Swaps in an antibody Fv against Yaf9

A strand tyrosine, met by both antibody chains, marks this site on Protein AF-9 homolog (Yaf9) from Schizosaccharomyces pombe. All structures and outcomes here are computed, so experiments might show otherwise.

Target: MAPNTRVSKCQISRPILVGNDAKPLTKEEKEKAPTDHTHTWRIFVEGVDGEDISKWVRKVVFKLHDTYNNPTRTIESPPFEVIETGWGEFDIMVRIFFAPEAHEKALTFYHHLKLHPYGPRMEEMKASGGLVESVQYEEIVFNEPFEYTYKLLSQNPIGDGHGLAVESEPDHPFSQQLEQDEADKLDFAIQEVKKTIEMYKQQVQSLQGQKSSTPVE

Starting Fv: VH: QVQLVQSGAEVKKPGASVKVSCKASGYTFTSYYMNWVRQAPGQGLEWIGVINPSRGSTWLDQKFKDRVTITVDKSTSTAYMELSSLRSEDTAVYYCARSGYVQRTGGDYFDYWGQGTLVTVSS VL: EIVLTQSPATLSLSPGERATLSCRASQSVEYSGYSYMNWFQQKPGQPPKLLIHDASNRATGVPSRFSGSGSGTDFTLTISSLEPEDFAVYFCQQYSDWPYTFGGGTKVEIK

Co-folded model of the target and the binder:
């Protein structure tokens, strides 16, 4: 009988990026692609700022649309990505499996594949020749991790204190620090939205200034 | 205390649409996945799909993909499921069910359920 | 998709008796020592209620007479001594692969 070696009253997190990029096929690429395909795209799971997540990620499974050959794609070493061509946008299931020594259940993300310019940066994407990115910043939270995972992650903290172990309460799966981390994540997302809004406001103001300086007549 | 309160029963004709709501309270709405599950009279349970309320991203059973839309309104902590092109086979009780904490390891299981919304499709 | 087969369809028993309910998956629902299998109780006119998660873990507030066991493809829910409130329908449910699926149910009824 193996003893339970989880670290009590502890939560630790790691940031990751889940998302896709895409671009229209070039004329040369279109000659090699199926006739009705219009874009190349890449779905991925990455560490933030180039961190190597393979130390604690065993594999990533990407479940594609049923029309792809072998639509369940299992990637067991970095880069954790799938590169394909296609024509349509669809939902991709992304399931992250951890090292067996971590004794952690897999974690699932759902990602809507973006091929076409969208959202507040749509005009910027169009101007770039249709280069599209749809990437979400996510944090994986290990609740009462196994000692293996605790040691690995505690020895490799990330940036502004994210990813450091925090104490959790036994009767509630979340600690005050975990609640603060969730609030900080929301604040980060809000700041990204505010940056986008300010960029848009500057673009509008510039266009209005151009109209104002243009002689009316 | 976690509570999921659904909209009332609906009677629809074939070909119509129905939109069922599920208002959450007692927890941080955007921190947990929200699922929709249905049960035809005298039958078992059928999972329809799931939404991440924080991101709006969804995954739908292919049986419903062209007819189901799952959305949320974060400002009211309310999830919605809309089923279109209704058929008599769609007569069922529709449940919302909270599951696992988003972006966290651990269990992904339906721990709290709404009371159910009966949708009856008859010609 | 993963098919869950429950047996028996109906289990007629008296209060105080042991109930043993089976659920078999068409493929393994296990990874890294975890079984992605849950059990629910449903009484007439009520939503399902979570009893057991991840094969063997009792949900909060579930009496100790309920226990779950099994791995891989074969799972069992046991009610050690039936109480009057335990006469209901029981469903297994897997979340190993998409779509999530439920078994057909076992009705535990009073003899």
């Amino acid at each position: 009988m193996a003893p339970n070696t989880r670290v009590s009253k502890c939560q630790i997190s790691r940031p990751i990026l889940v998302g896709n990029d895409a671009k229209p096929l070039t004329k040369e690429e279109k000659e090699k692609a199926p006739t009705d395909h219009t874009h190349t795209w890449r779905i991925f799971v990455e560490g933030v700022d180039g961190e190597d997540i393979s130390k604690w990620v065993r594999k990533v499974v990407f479940k594609l649309h049923d029309t792809y050959n072998n639509p369940t794609r299992t990637i067991e070493s970095p880069p954790f990505e799938v590169i394909e061509t296609g024509w349509g946008e669809f939902d991709i299931m992304v399931r992250i499996f951890f090292a067996p020594e971590a004794h952690e259940k897999a974690l699932t993300f759902y990602h809507h594949l973006k091929l076409h310019p969208y959202g507040p940066r749509m005009e910027e994407m169009k101007a770039s020749g249709g280069l599209v990115e749809s990437v979400q910043y996510e944090e994986i939270v290990f609740n009462e991790p196994f000692e293996y995972t605790y040691k690995l992650l505690s020895q490799n903290p990330i940036g502004d204190g994210h990813g450091l172990a925090v104490e959790s309460e036994p009767d509630h799966p979340f600690s005050q620090q975990l609640e603060q981390d969730e609030a900080d994540k929301l604040d980060f997302a809000i700041q990204e939205v505010k940056k986008t809004i300010e960029m848009y406001k500057q673009q509008v103001q510039s266009l209005q200034g151009q109209k104002s300086s243009t002689p009316v007549e | 205390q976690v509570q999921l309160v659904q909209s009332g029963a609906e009677v629809k004709k074939p070909g119509a649409s129905v939109k069922v709501s599920c208002k959450a309270s007692g927890y941080t709405f955007t921190s947990y996945y929200m699922n929709w599950v249905r049960q035809a009279p005298g039958q078992g349970l059928e999972w329809i799909g799931v939404i991440n309320p924080s991101r709006g991203s969804t995954w739908l059973d292919q049986k419903f993909k062209d007819r189901v839309t799952i959305t949320v309104d974060k400002s009211t902590s309310t999830a919605y499921m809309e089923l279109s092109s209704l058929r008599s086979e769609d007569t069922a009780v529709y449940y919302c069910a909270r599951s696992g904490y988003v972006q966290r390891t651990g269990g992904d299981y339906f721990d709290y359920w709404g009371q159910g919304t009966l949708v009856t499709v008859s010609s | 998709e993963i098919v869950l087969t429950q047996s028996p369809a109906t289990l007629s028993l008296s209060p105080g008796e042991r109930a043993t309910l089976s659920c078999r998956a068409s493929q393994s629902v296990e990874y890294s020592g975890y079984s992605y299998m849950n059990w629910f109780q449903q009484k007439p006119g009520q939503p399902p209620k979570l009893l057991i998660h991840d094969a063997s873990n009792r949900a909060t507030g579930v009496p100790s007479r309920f226990s779950g066991s099994g791995s891989g493809t074969d799972f069992t829910l046991t009610i050690s001594s039936l109480e009057p409130e335990d006469f209901a329908v029981y469903f297994c449910q897997q979340y190993s692969d998409w779509p999530y699926t439920f078994g057909g149910g076992t009705k535990v009824e009073i003899k």

Numbering is sequential along each chain. Binder residues are labelled heavy or light, and the template is the best design so far.

That tyrosine, target Y110, lies against heavy Y33, V50 and W59. Heavy CDR3 pairs its backbone with target V141, while the light chain reaches target K63, R95 and the loop around K105.

1. Once light S96E is adopted, the binder is predicted to hold the target more loosely, though the call is only probable. The serine makes a backbone hydrogen bond to target R95. Glutamate might seem a natural partner for arginine, but the mutant cannot be placed reliably, leaving the cause open. The starting design remains the template.

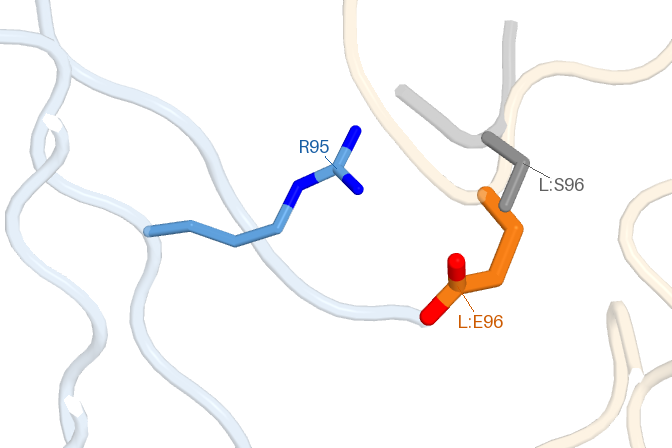
Light S96E beside target R95, with the old side chain gray, the new one orange and the target blue. These views use one predicted model apiece and draw its polar contacts as dashes; the discussion ignores those that don't recur across predictions.

2. Per the predictions, heavy Q103I/T105V appears neutral. Heavy 103 trades packing on target F109 and E138 for E139, while heavy 105 stays against target F98, E104 and F142. The side-chain hydrogen bonds disappear, yet both positions keep their backbone pairing with target V141. Nonpolar packing may make up for the lost polar bonds. Neither swap is kept.

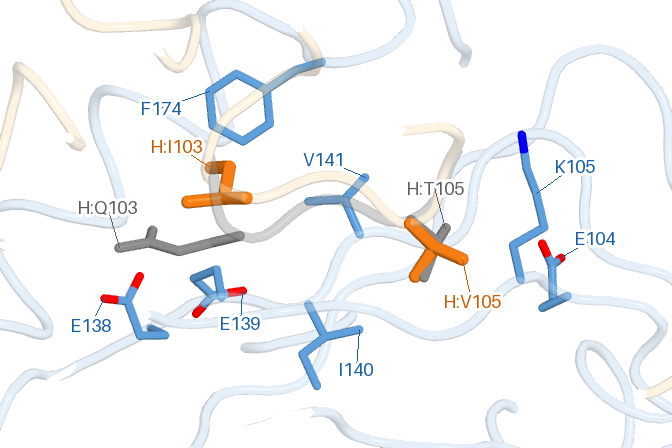
Heavy Q103I/T105V with target E104, E138, E139 and V141.

3. Light S96Y — predicted call: better. Tyrosine makes the same backbone hydrogen bond to target R95 as serine, and the pose shifts. The ring finds no steady partner of its own, so the contacts do not explain the gain. This mutant becomes the template.

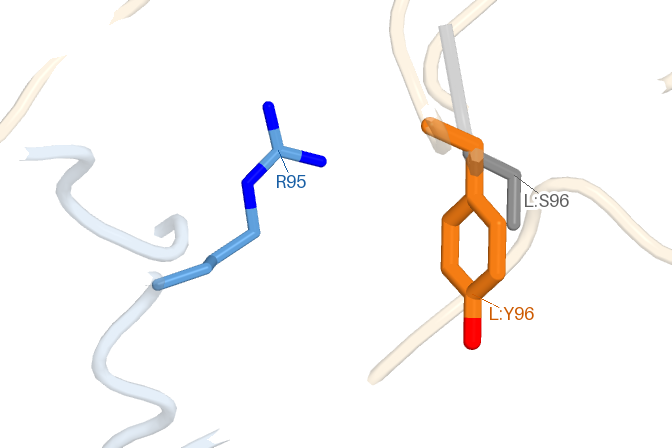
Light S96Y next to target R95.

4. Relative to the template, heavy G26S/Y32H/S57Y with light Y36Q/Y96L greatly weakens the modelled association. In the template, heavy S57 and light Y36 hydrogen-bond to the backbone of target Y110 and A106 respectively, and light Y96 bonds to target R95. Heavy G26 and Y32 make no lasting contact. The mutant has no dependable pose. Disturbing those bonds is a plausible cause, but no single swap can be blamed, and all are dropped.

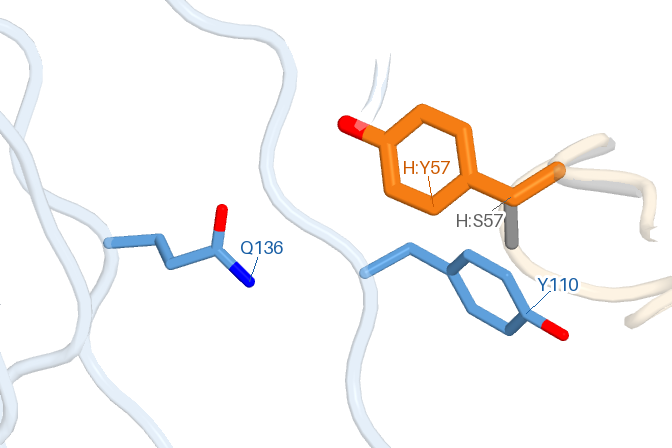
Heavy S57Y near target Y110 and Q136, with the old binder laid onto the new pose.

5. Predicted affinity class for heavy R55W/Q103S: compromised. Heavy R55 rests on target Q136, bonds to the Y137 backbone and forms a salt bridge with E138. Heavy Q103 bonds to the backbone of target E139 and V141. The mutant's placement is uncertain. Tryptophan cannot supply the charge pairing, which may matter, although the serine could contribute too. The template stands.

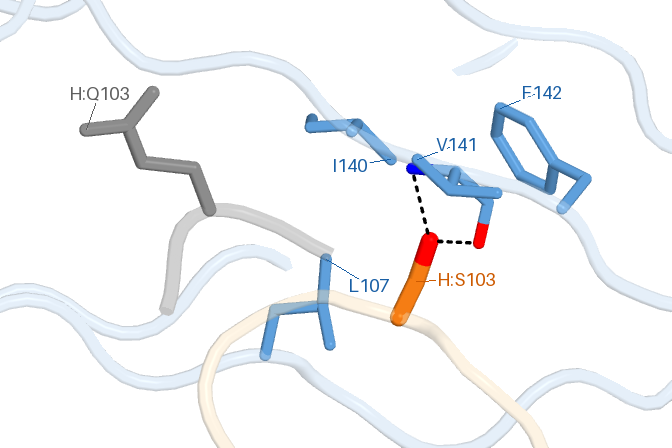
Heavy Q103S with target L107, I140, V141 and F142, the old binder overlaid on the new pose.

6. Here's what heavy V102R/Q103V/R104K/T105S with light Y96S does to this binder: it raises predicted affinity slightly. The pose shifts, and heavy 103 and 105 lose their backbone pairing with target V141. Heavy S105 leaves target F98 and F142, heavy K104 retains packing on target N143, and heavy R102 only grazes the acidic area around target E138. Heavy Y101 gains a hydrogen bond to that glutamate, and light 96 keeps its bond to target R95. Given the losses, the contacts explain the small gain poorly. All the swaps carry forward.

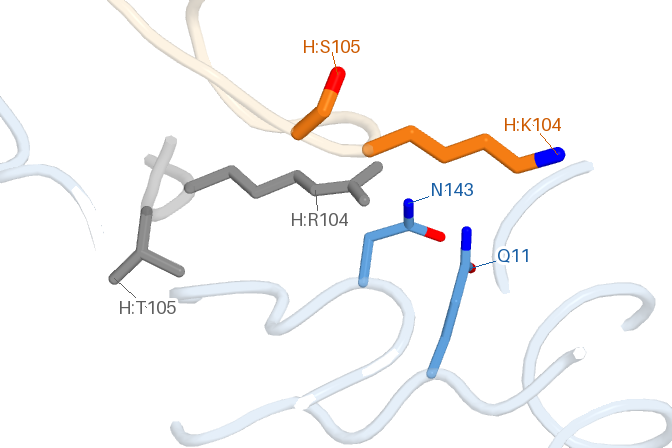
Heavy R104K/T105S with target Q11 and N143, the old binder overlaid on the new pose.

7. Once light Y34R is adopted, the binder is expected to bind far more loosely. The tyrosine lies along target H103, E104 and K105 and hydrogen-bonds to the H103 backbone. With arginine, no trustworthy pose emerges. This loop may prefer a flat ring, and a positive charge could be unwelcome beside target K105. The tyrosine stays.

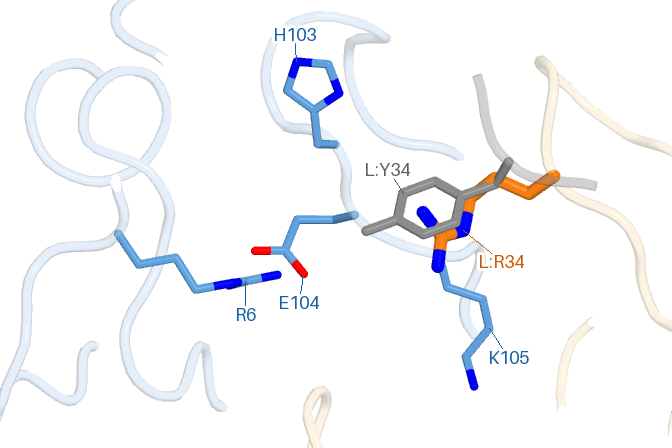
Light Y34R with target R6, H103, E104 and K105.

8. Per the predictions, heavy R102T/V103I/Y109W appears to compromise binding. Heavy 103, previously without a steady partner, now lies against target E138, Q180 and A183 in a shifted pose. Heavy 102 and 109 remain marginal contacts. Heavy CDR1 gains bonds to target Q176 and Q177, but heavy Y33, V50 and Y101 lose contacts with target T108, Y110 and E138 respectively. The new contacts seem a poor exchange for the old, and the mutant is set aside.

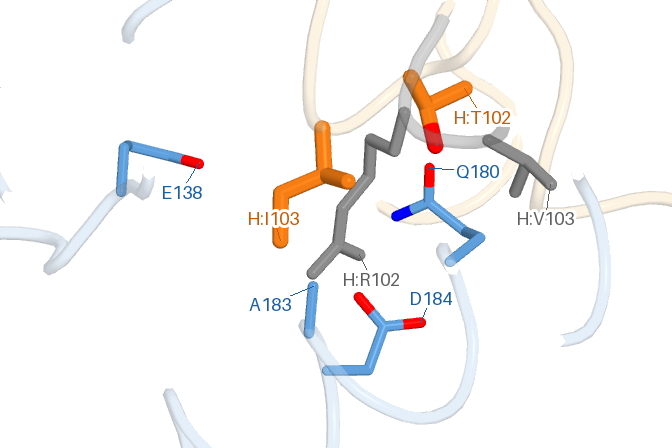
Heavy R102T/V103I with target E138, Q180, A183 and D184, the old binder overlaid on the new pose.

9. Heavy R102V/K104T/S105V — predicted call: far better. Where serine only skims the surface, heavy V105 settles against target F98, E104 and F142. Heavy V103 and V105 both regain backbone pairing with target V141. Heavy 104 moves from target N143 to V141 and P173, and heavy V102 brushes target L107 to F109. Heavy S31 and Y101 pick up target F174 and P173, while hydrogen bonds from heavy Y101 to target E138 and light S32 to target P100 go. Valine and threonine are beta-branched and favor extended backbones, so together the swaps may help the loop lie along the target strand. This is the new template.

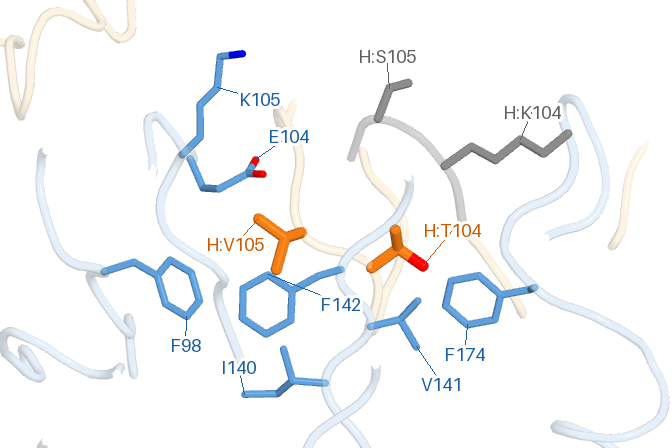
Heavy K104T/S105V with target F98, E104, V141 and F142, the old binder overlaid on the new pose.

10. Relative to the template, light S32I leaves the modelled association about the same. Either side chain rests on target P100, so extra nonpolar bulk seems to add little. Elsewhere, the heavy chain trades contacts at target P173 and F174 for others at Q177, Q180 and D184. The serine is retained.

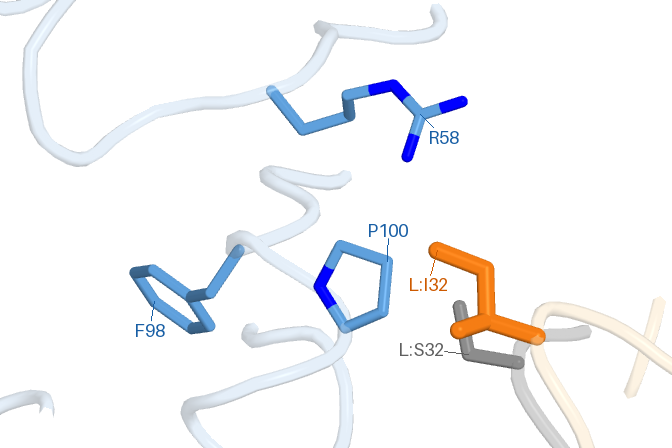
Light S32I with target R58, F98 and P100, the old binder overlaid on the new pose.

11. Predicted affinity class for heavy V102T with light S32Q: severely compromised. In the template, heavy V102 lightly meets target L107, T108 and F109, and light S32 sits on target P100. The mutant yields no reliable arrangement to compare. Threonine's hydroxyl may suit that largely nonpolar stretch poorly, but its effect cannot be separated from the glutamine's. Both swaps are discarded.

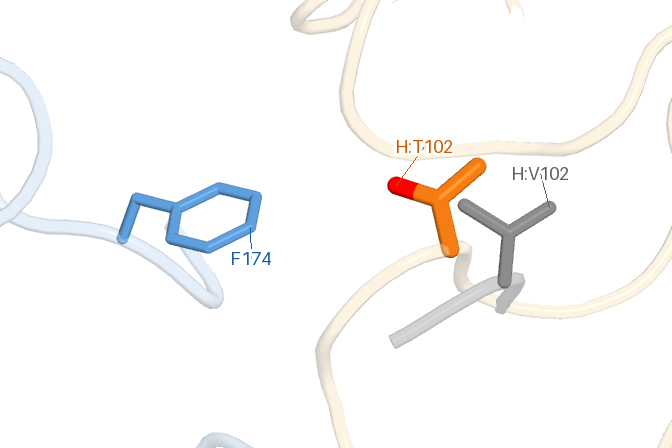
Heavy V102T with target F174.

12. Here's what heavy V102T with light S32N does to this binder: it lowers predicted affinity. Light N32 keeps the contact with target P100, and heavy T102 brushes the same stretch as valine, plus target F174. Heavy CDR1 gains contacts around target F174 to L178, but heavy W59 loses target D91 and heavy Y101 loses target P173. Asparagine seems less costly than glutamine here. The shared threonine remains a suspect, though it is not tested alone. The template is unchanged.

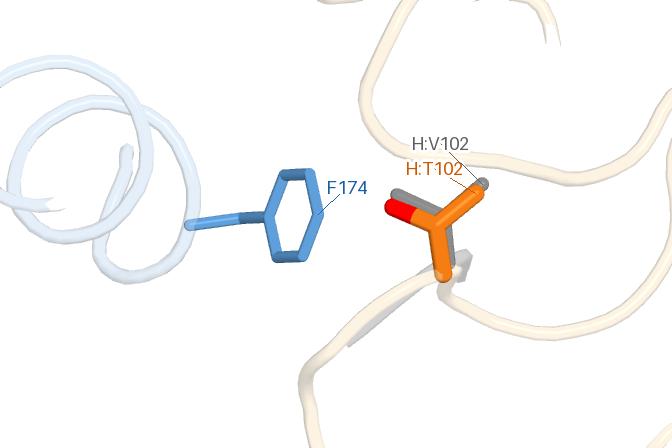
Heavy V102T in this mutant, again with target F174.

13. Once heavy V103I is adopted, the binder is predicted to bind far more loosely. Backbone pairing with target V141 survives, but the side chain leaves target F174 for E139 and V141. Heavy S31, S57 and W59 lose packing on target F174, Y110 and M93 respectively, while light Y34 gains a bond to the target E104 backbone. The added carbon may unsettle the wider interface in this setting. Valine stays.

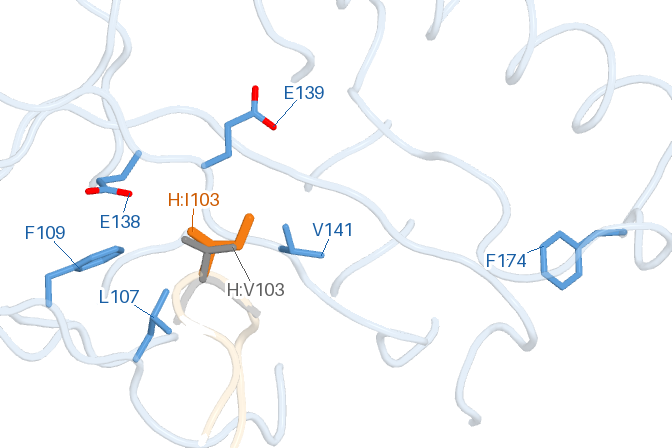
Heavy V103I among target F109, E139, V141 and F174.

14. Per the predictions, heavy V103I with light G33D appears neutral. This time isoleucine keeps target F174 as well as the V141 pairing. Light D33 hydrogen-bonds to target H103, where glycine has no steady contact. Heavy K65 gains a salt bridge with target D91 and heavy Y109 a bond to target K105, though heavy S31 again loses target F174. Comparison with the previous mutant suggests that the aspartate offsets the isoleucine's cost, perhaps by steadying the pose. Neither swap is kept.

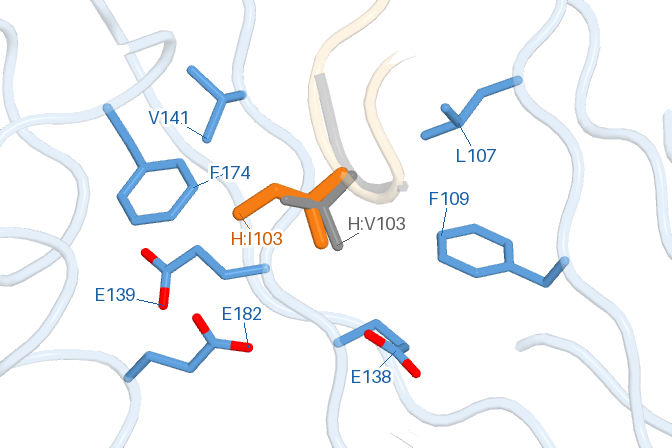
Heavy V103I among target E139, V141, F174 and E182.

The best design is mutant 9, whose net change from the start is heavy Q103V/R104T/T105V. It is predicted to bind far better than the starting Fv, with moderate confidence in the modelled interface.

Final Fv: VH: QVQLVQSGAEVKKPGASVKVSCKASGYTFTSYYMNWVRQAPGQGLEWIGVINPSRGSTWLDQKFKDRVTITVDKSTSTAYMELSSLRSEDTAVYYCARSGYVVTVGGDYFDYWGQGTLVTVSS VL: EIVLTQSPATLSLSPGERATLSCRASQSVEYSGYSYMNWFQQKPGQPPKLLIHDASNRATGVPSRFSGSGSGTDFTLTISSLEPEDFAVYFCQQYSDWPYTFGGGTKVEIK

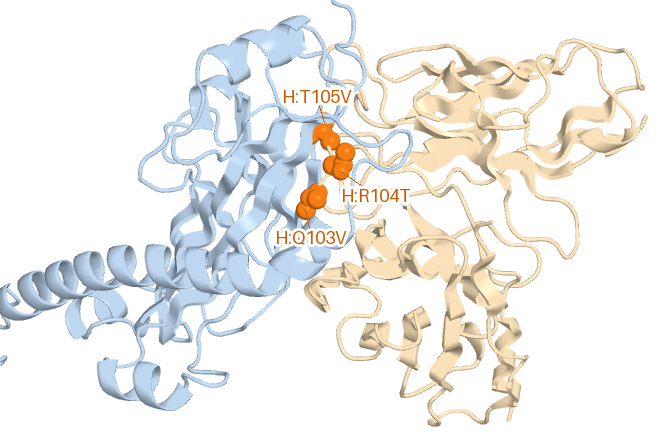
The final complex, target pale blue and binder pale orange, with side chains that differ from the start as orange spheres.

The predictions favor a heavy CDR3 that pairs its backbone with target V141 and carries compact, beta-branched side chains. Heavy V103 meets target F174, heavy T104 meets target V141 and P173, and heavy V105 meets target F98 and F142. The support is for this combination as a whole.

Around it, the favored design keeps aromatic and nonpolar heavy Y33, V50 and W59 on target Y110, small polar heavy S57 at that residue's backbone, and light Y34 and Y36 along target H103 to A106. Light W98 covers target M93, R95 and Y110. Charges are matched: heavy R55 with target E138, light D54 with target K105, and light D97 with target K63. Light 96 bonds through its backbone, and tyrosine there improves predicted binding in the starting background.

The predictions argue against arginine at light 34, probably glutamate at light 96, and isoleucine alone at heavy 103. Threonine at heavy 102 and replacements of heavy R55, heavy S57 or light Y36 also warrant caution, though each fares poorly only in tests alongside other swaps.